User: A tryptophan flanked by glycines sits in a loop of my target, a DUF4241 domain-containing protein from Fusobacterium. What does a minibinder need at this site?

Target: MEFITKLKLEDKVVVTDPCYCYEPQRGIVLLNIQAGEYKCCVIYNKENRVKEAIILHESLSIYEQEGYLWLQDGFIYVDAAIAGVINYSLHEEMRRCKNRNEKKWEDKYYREICELFSQDTDAICFRENSFITSTGWGDGRYEVYVTKNNNKILGIKIIYDEDEEEFEDDWEDEEEY

Starting binder: RLQVVPVDADDPDNPDVESLELANKLRQLRYPDGRWSNREADPTFSKRDGREYVDYDGVRYLIRFV

Here is the predicted structure of the unmutated complex.
């Protein structure tokens, strides 16, 4: 497990692909977040790909997280091979920006995210209001888990890969002209 | 670093956001030994005259490493 950054979460967040945050079916809204400081971490698989993103309230231990009760609270669809947890205020700012002026949204948010992740970035704090990561093996449908205390969410986990797939090349020969 | 450029790009040195997004996907699909994952039906990879190409969403891209 690697600690990446601290992040201050609001009491309402969106888990989604930030490049398609304007499509609500791709993501989920988590309510009743314990607002405050969170530790944002990733777990890598044996091939140095992000296997899990884990966001834990500062009161919880990253070393004891496997012992917490994790319950599934939905899933997300990823189409830019990027996902994360986004404070509701930033999510709505990005969604409204896209709706009002697509070029401005592209220049201010979309291009920057894509540039960062095209350059060997696996996890970042974006705009001090989100934690976004690569998804390991690209696009997919990924499950979201939460751990709670007193009906407040204190931890969020996105699972990108449980098991490795087999290794194959999908090459076309030159005769395919 | 992995880049993709549409084969008929007007300005190959100024990537559009679709090219940047695809470059990130390909970075995730590439094994260290140079093979490509087949976890998704798209993109489709090919090799011609020592150059690598990808077909994605109706566009053909040259794959470059810089």
């Amino acid at each position: 497990m690697e600690f990446i950054t601290k992040l201050k979460l609001e009491d309402k967040v969106v888990v989604t692909d930030p490049c398609y945050c304007y499509e609500p079916q791709r993501g989920i809204v988590l309510l009743n977040i314990q607002a405050g400081e969170y530790k944002c971490c990733v777990i890598y698989n044996k091939e140095n790909r992000v296997k899990e993103a884990i966001i834990l309230h500062e009161s919880l231990s990253i070393y004891e997280q496997e012992g917490y009760l994790w319950l599934q609270d939905g899933f997300i669809y990823v189409d830019a091979a990027i996902a994360g947890v986004i404070n509701y205020s930033l999510h709505e700012e990005m969604r409204r920006c896209k709706n009002r002026n697509e070029k401005k949204w592209e220049d201010k948010y979309y291009r920057e995210i894509c540039e960062l992740f095209s350059q060997d970035t696996d996890a970042i704090c974006f705009r001090e209001n989100s934690f976004i990561t690569s998804t390991g093996w690209g696009d997919g449908r990924y499950e979201v888990y939460v751990t709670k205390n007193n009906n407040k969410i204190l931890g969020i986990k996105i699972i990108y890969d449980e098991d490795e797939e087999e290794f194959e090349d999908d090459w076309e020969d030159e005769e395919e002209y | 670093r992995l880049q993709v450029v549409p084969v008929d790009a007007d300005d190959p040195d100024n990537p559009d956001v679709e090219s940047l997004e695809l470059a990130n996907k390909l970075r995730q699909l590439r094994y260290p030994d140079g093979r490509w994952s087949n976890r998704e039906a798209d993109p489709t990879f090919s090799k011609r005259d020592g150059r690598e190409y990808v077909d994605y969403d109706g566009v053909r891209y040259l794959i470059r490493f810089v």

Reply: Every structure and binding outcome here is computed, with none measured. The binder lays its first helix against a target helix and nearby loops, while the binder loop that follows reaches the tryptophan. Each round mutates the parent, the best design so far.

User: What does Glu21Tyr do in the binder's helix?

Reply: Predicted binding is stronger, and this becomes the parent. Glutamate hydrogen-bonds to target Tyr20 and Tyr110. Tyrosine keeps the first bond, adds one to target Asp79's backbone and rests against Ala80, Tyr110 and Cys114 as the pose shifts. A ring with a polar tip probably suits this partly hydrophobic patch.

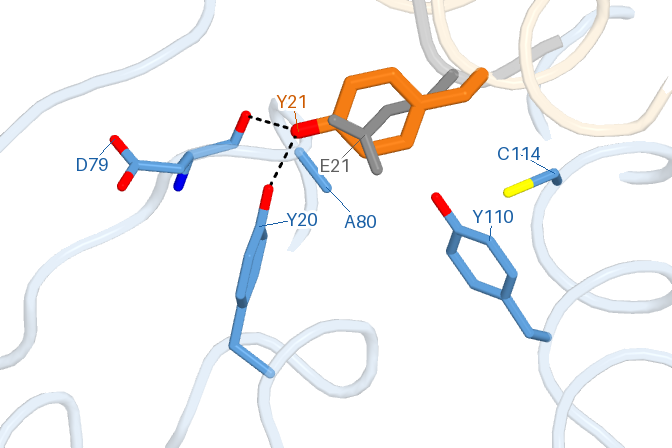
Glu21Tyr, with the old side chain gray, the new one orange, and target residues including Tyr20, Asp79 and Tyr110 blue. The close-ups each come from a single predicted structure, whose polar contacts are dashed; the text follows the consensus of the predictions, so the two can differ.

User: And Pro15Ile, Glu18His and Phe45Asp together?

Reply: They are predicted to be strongly deleterious. Loop position 15 keeps its backbone bond to target Arg111, and neither helix position 18 nor strand position 45 steadily touches the target, before or after. Binder Leu20 loses contact with Arg111, but the contacts explain little.

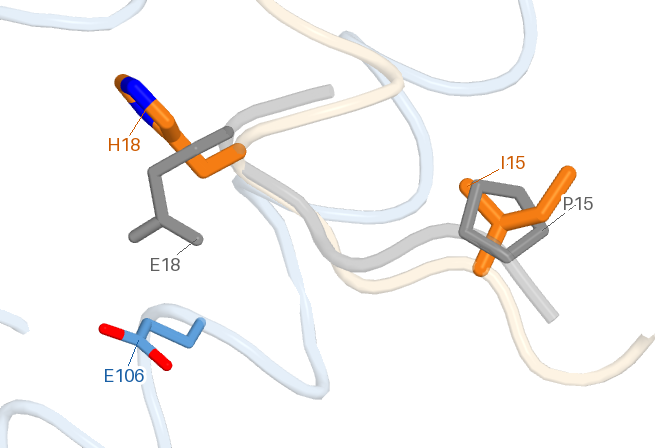
Pro15Ile and Glu18His, with target Glu106.

User: What about Gln28Tyr, further along the helix?

Reply: Predicted binding is much weaker. Glutamine hydrogen-bonds to the target backbone at Ala81, Thr135, Gly136 and Gly138. Tyrosine trades those bonds for one to Ser134, suggesting that its ring fits poorly among these loops.

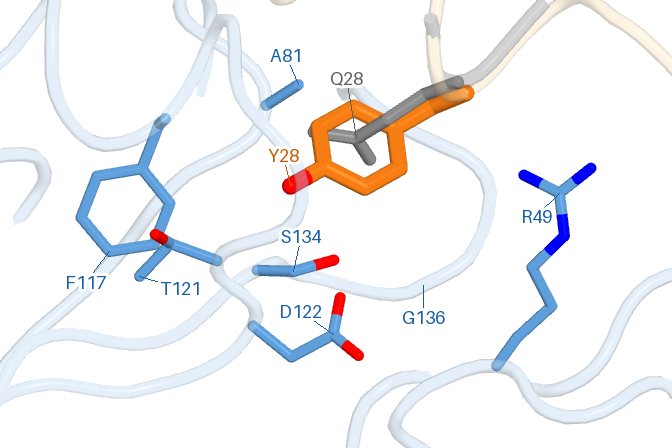
Gln28Tyr, with target Ala81, Ser134 and Gly136.

User: Suppose Gln28Arg comes with Trp36Phe and Asn38Arg in the loop?

Reply: By the model, that design is far less likely to bind. Arg28 gives up glutamine's bonds to the target backbone, reaching Thr121 instead, and pairs with target Asp122, while binder Arg27 loses that salt bridge. The arginines may compete. However, the pose shifts, and Phe36 and Arg38 newly touch target Trp171 and Asp169, so the cause is not isolated.

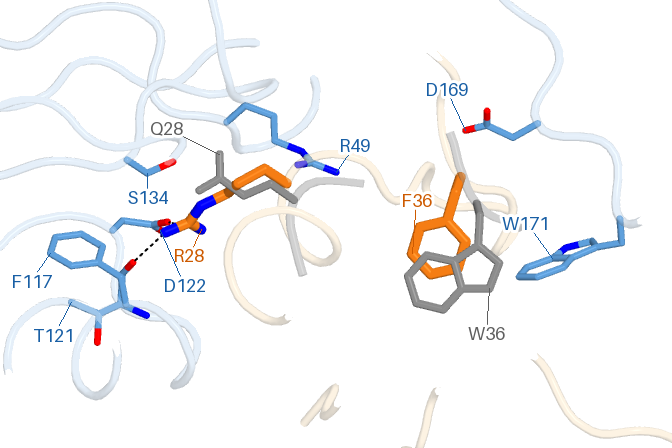
Gln28Arg and Trp36Phe, with target Asp122, Ser134 and Trp171.

User: How do Leu2Gln, Glu40Asn and Phe45Lys fare?

Reply: Predicted binding is far weaker, and no reliable pose emerges. In the parent, Leu2 grazes target Ser118, Glu40 lies near target Asp139, and Phe45 makes no lasting contact. Replacing two hydrophobic strand residues might undermine the binder's fold.

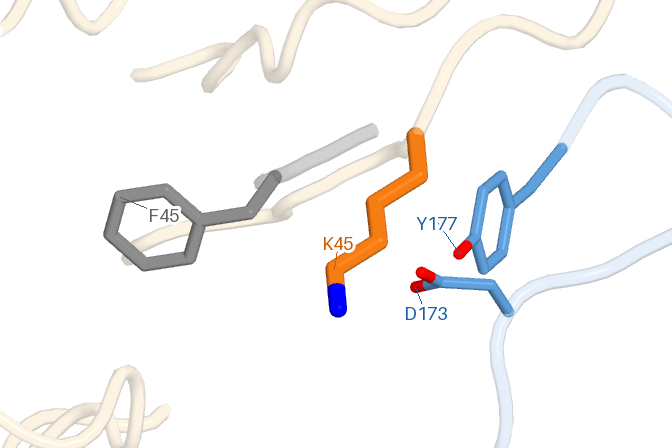
Phe45Lys laid onto the parent's pose, with target Asp173 and Tyr177.

User: What of Tyr21Asn, Leu29Tyr and Arg35Ser?

Reply: The set is predicted to be highly deleterious, leaving the binder's placement uncertain. Asparagine probably cannot replace the ring against target Ala80, Tyr110 and Cys114. Binder Leu29 and Arg35 only skim the target, though their mutations may contribute.

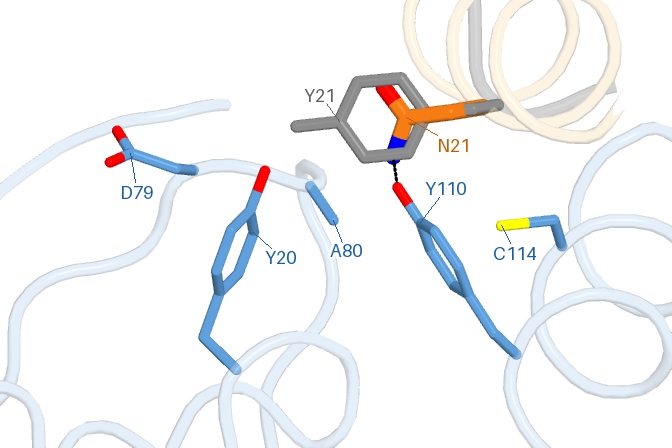
Tyr21Asn, with target Tyr20, Ala80 and Tyr110.

User: And Gln28Asn with Glu40Gln and Tyr56Phe?

Reply: These are predicted to be beneficial, and all three carry forward. The shorter Asn28 keeps a bond to target Gly136's backbone and adds one to Ser134. In the binder's loop, Glu40 holds a negative charge near target Asp139, whereas neutral Gln40 bonds to the backbones of Trp137 and Asp139. Strand position 56 has no steady contact either way. Relieved repulsion plausibly helps, but no mutation can take sole credit.

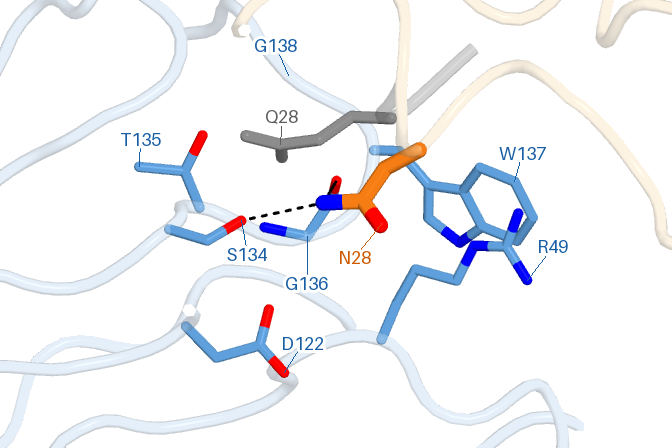
Gln28Asn, with target Arg49, Ser134 and Gly136.

User: What happens with Asp16Leu, just before the helix?

Reply: Binding becomes much less likely, by the model, and no dependable pose is found. Aspartate only brushes target Arg111, so contacts hardly explain this. It may stabilize the start of the binder's helix, as aspartates often do.

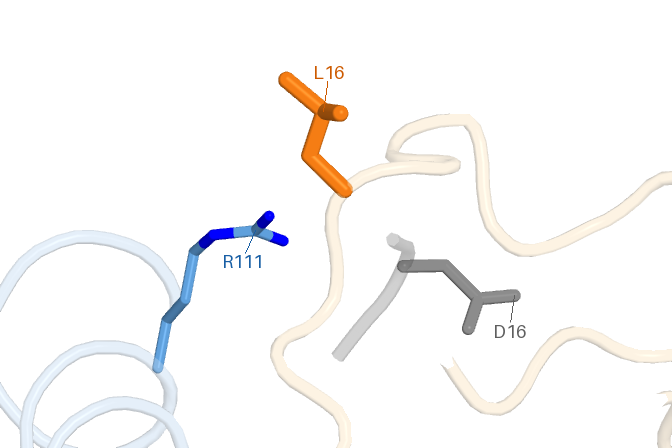
Asp16Leu laid onto the parent's pose, with target Arg111.

User: And Asp16Trp?

Reply: Predicted binding is much weaker here too. Tryptophan finds no steady contact, the pose shifts, and binder Pro15 and Val17 lose their hold on target Arg111. Both replacements fit a structural role for aspartate.

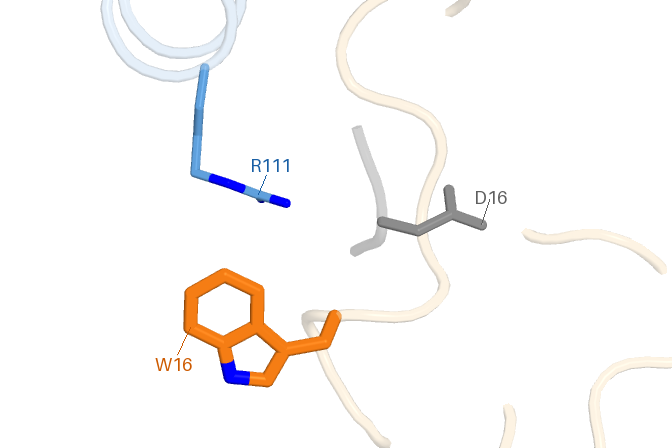
Asp16Trp, with target Arg111.

User: How about Tyr21Met, Ser37Arg and Ser46Asn?

Reply: This round is predicted to be strongly deleterious. Methionine still touches target Ala80 and Cys114 but lacks tyrosine's bonds to Tyr20 and Asp79. Binder position 37 stays against target Trp137, position 46 loses a faint contact, and binder Gln40 loses its bonds to the target backbone. The missing hydrogen bonds are a plausible cause.

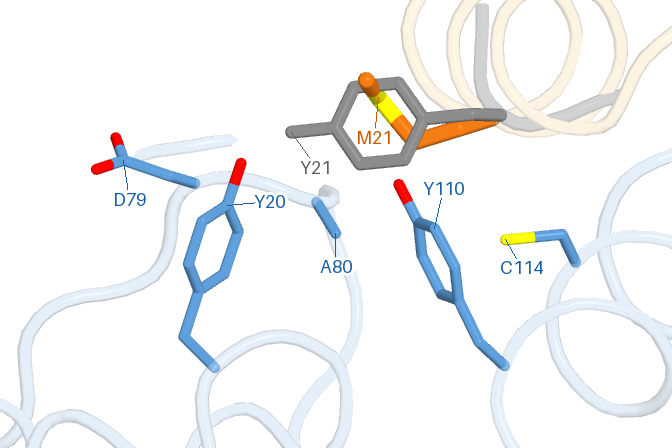
Tyr21Met, with target Tyr20, Asp79 and Cys114.

User: What follows from Arg27Val, Trp36His and Gln40Lys?

Reply: The model finds binding far less likely and cannot settle on a pose. The parent's Arg27 bonds to the target backbone at Phe117, Gln119 and Thr121 and pairs with Asp122, which valine's side chain cannot do. Binder Trp36's contact with target Tyr177 and Gln40's bonds are also at stake, so blame is uncertain.

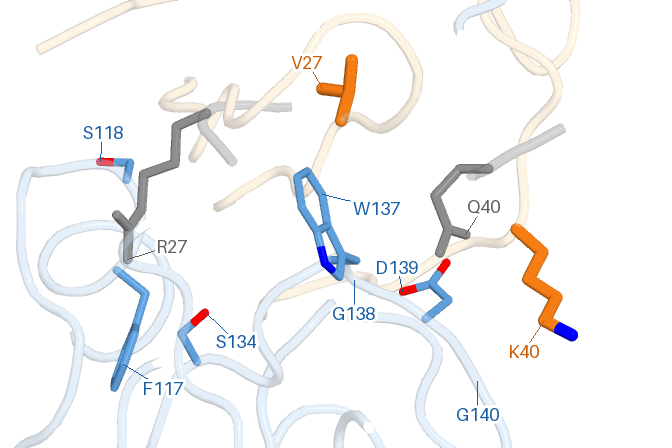
Arg27Val and Gln40Lys laid onto the parent's pose, with target Phe117, Trp137 and Asp139.

User: What does Tyr31Leu do, just past the helix?

Reply: It makes binding more likely, by the model, and joins the parent. Both side chains lie against target Trp137, so the contacts don't explain the gain. Leucine may simply fit the indole ring better.

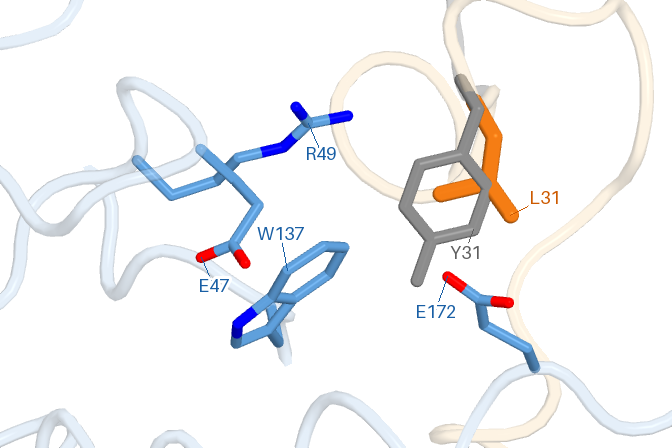
Tyr31Leu, with target Arg49 and Trp137.

User: And Val17Phe, Arg27Pro and Asp42Asn?

Reply: Predicted binding is far weaker, with no trustworthy pose. Proline removes the charge that pairs with target Asp122 and may disrupt the helix, while phenylalanine could crowd valine's place against target Tyr110, Arg111 and Cys114. Any benefit of neutralizing binder Asp42 near target Asp139 is hidden.

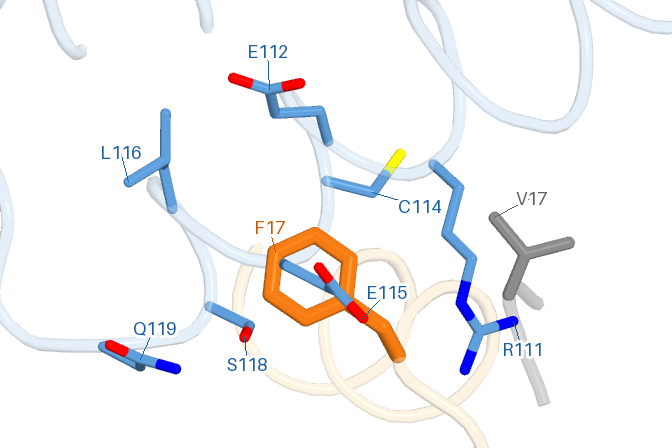
Val17Phe laid onto the parent's pose, with target Arg111, Cys114 and Glu115.

User: What about Gly34Ile in the loop?

Reply: It is predicted to be highly deleterious, and the binder cannot be placed reliably. Glycine has no steady target contact, so the loop may need a backbone shape that isoleucine resists.

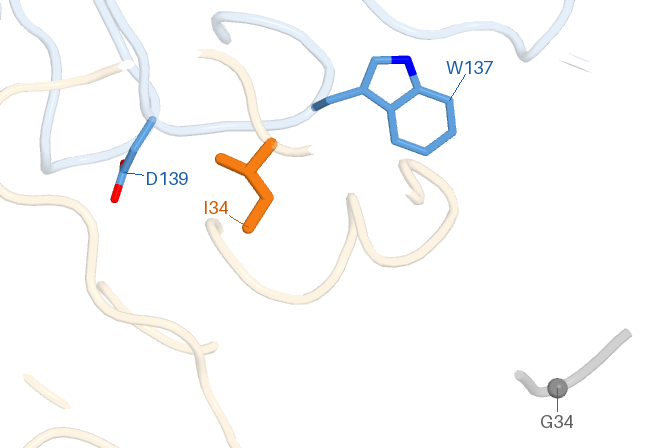
Gly34Ile laid onto the parent's pose, with target Trp137 and Asp139.

User: How do Arg1Tyr, Asp16Glu and Gln40Glu compare?

Reply: That design is much less likely to bind, by the model. Positions 1 and 16 keep their contacts. Glu40 restores negative charge beside target Asp139 and loses the Trp137 bond, while binder Asn28 loses its bond to target Gly136. Repulsion is a reasonable suspect, though not isolated.

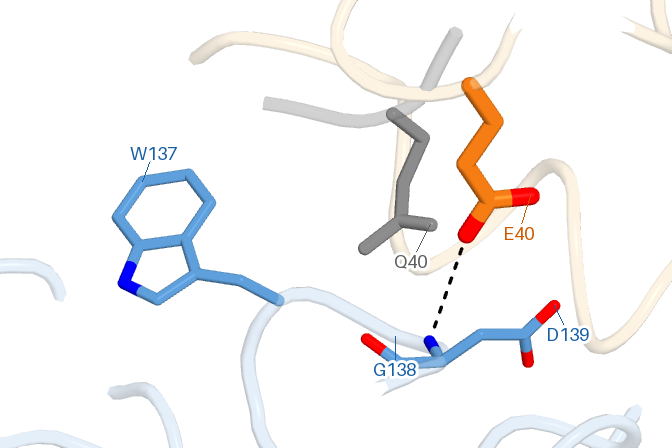
Gln40Glu, with target Trp137, Gly138 and Asp139.

User: And Leu2Ser, in the first strand?

Reply: Predicted binding is much weaker. A slight touch on target Ser118 disappears, and the distant binder Asn28 again loses its Gly136 bond. Leucine may support the fold, which would also fit the round containing Leu2Gln.

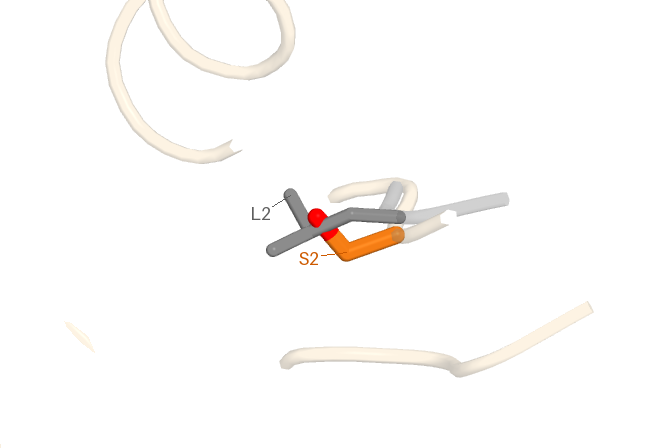
Leu2Ser, with no target residue near enough to draw.

User: Which design is best overall?

Reply: The one carrying Glu21Tyr, Gln28Asn, Tyr31Leu, Glu40Gln and Tyr56Phe. Its predicted binding is far stronger than the starting binder's, and its interface is modelled with confidence.

Final binder: RLQVVPVDADDPDNPDVESLYLANKLRNLRLPDGRWSNRQADPTFSKRDGREYVDFDGVRYLIRFV

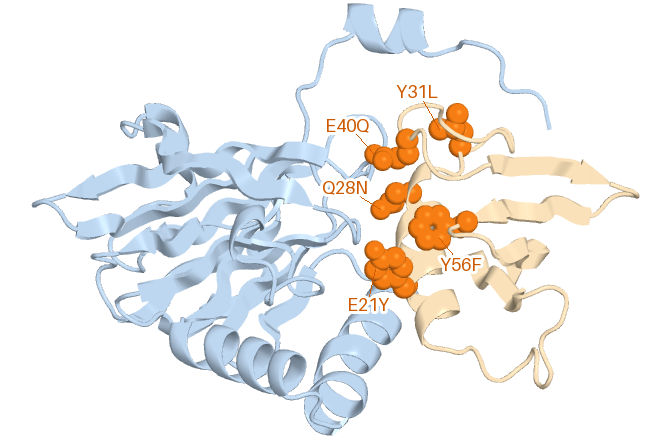
The final complex, with the target pale blue, the binder pale orange and the mutated side chains as orange spheres.

User: So what does this target want from a binder?

Reply: Along the binder's helix, the predictions favor hydrophobic Val17 and Leu20 against the target helix, and tyrosine at 21 for both packing and hydrogen bonds. Lys25 and Arg27 supply positive charges for target Asp139 and Asp122, and a compact amide at 28 reaches target Gly136. In the binder's loop, they favor leucine at 31 against target Trp137 and a neutral amide at 40 beside Asp139.

They disfavor bulk at 28 and, judging from combined mutations, an acid at 40 or the loss of Tyr21 or Arg27. They also favor keeping binder Leu2, Asp16 and Gly34, which scarcely meet the target but may hold the binder in shape.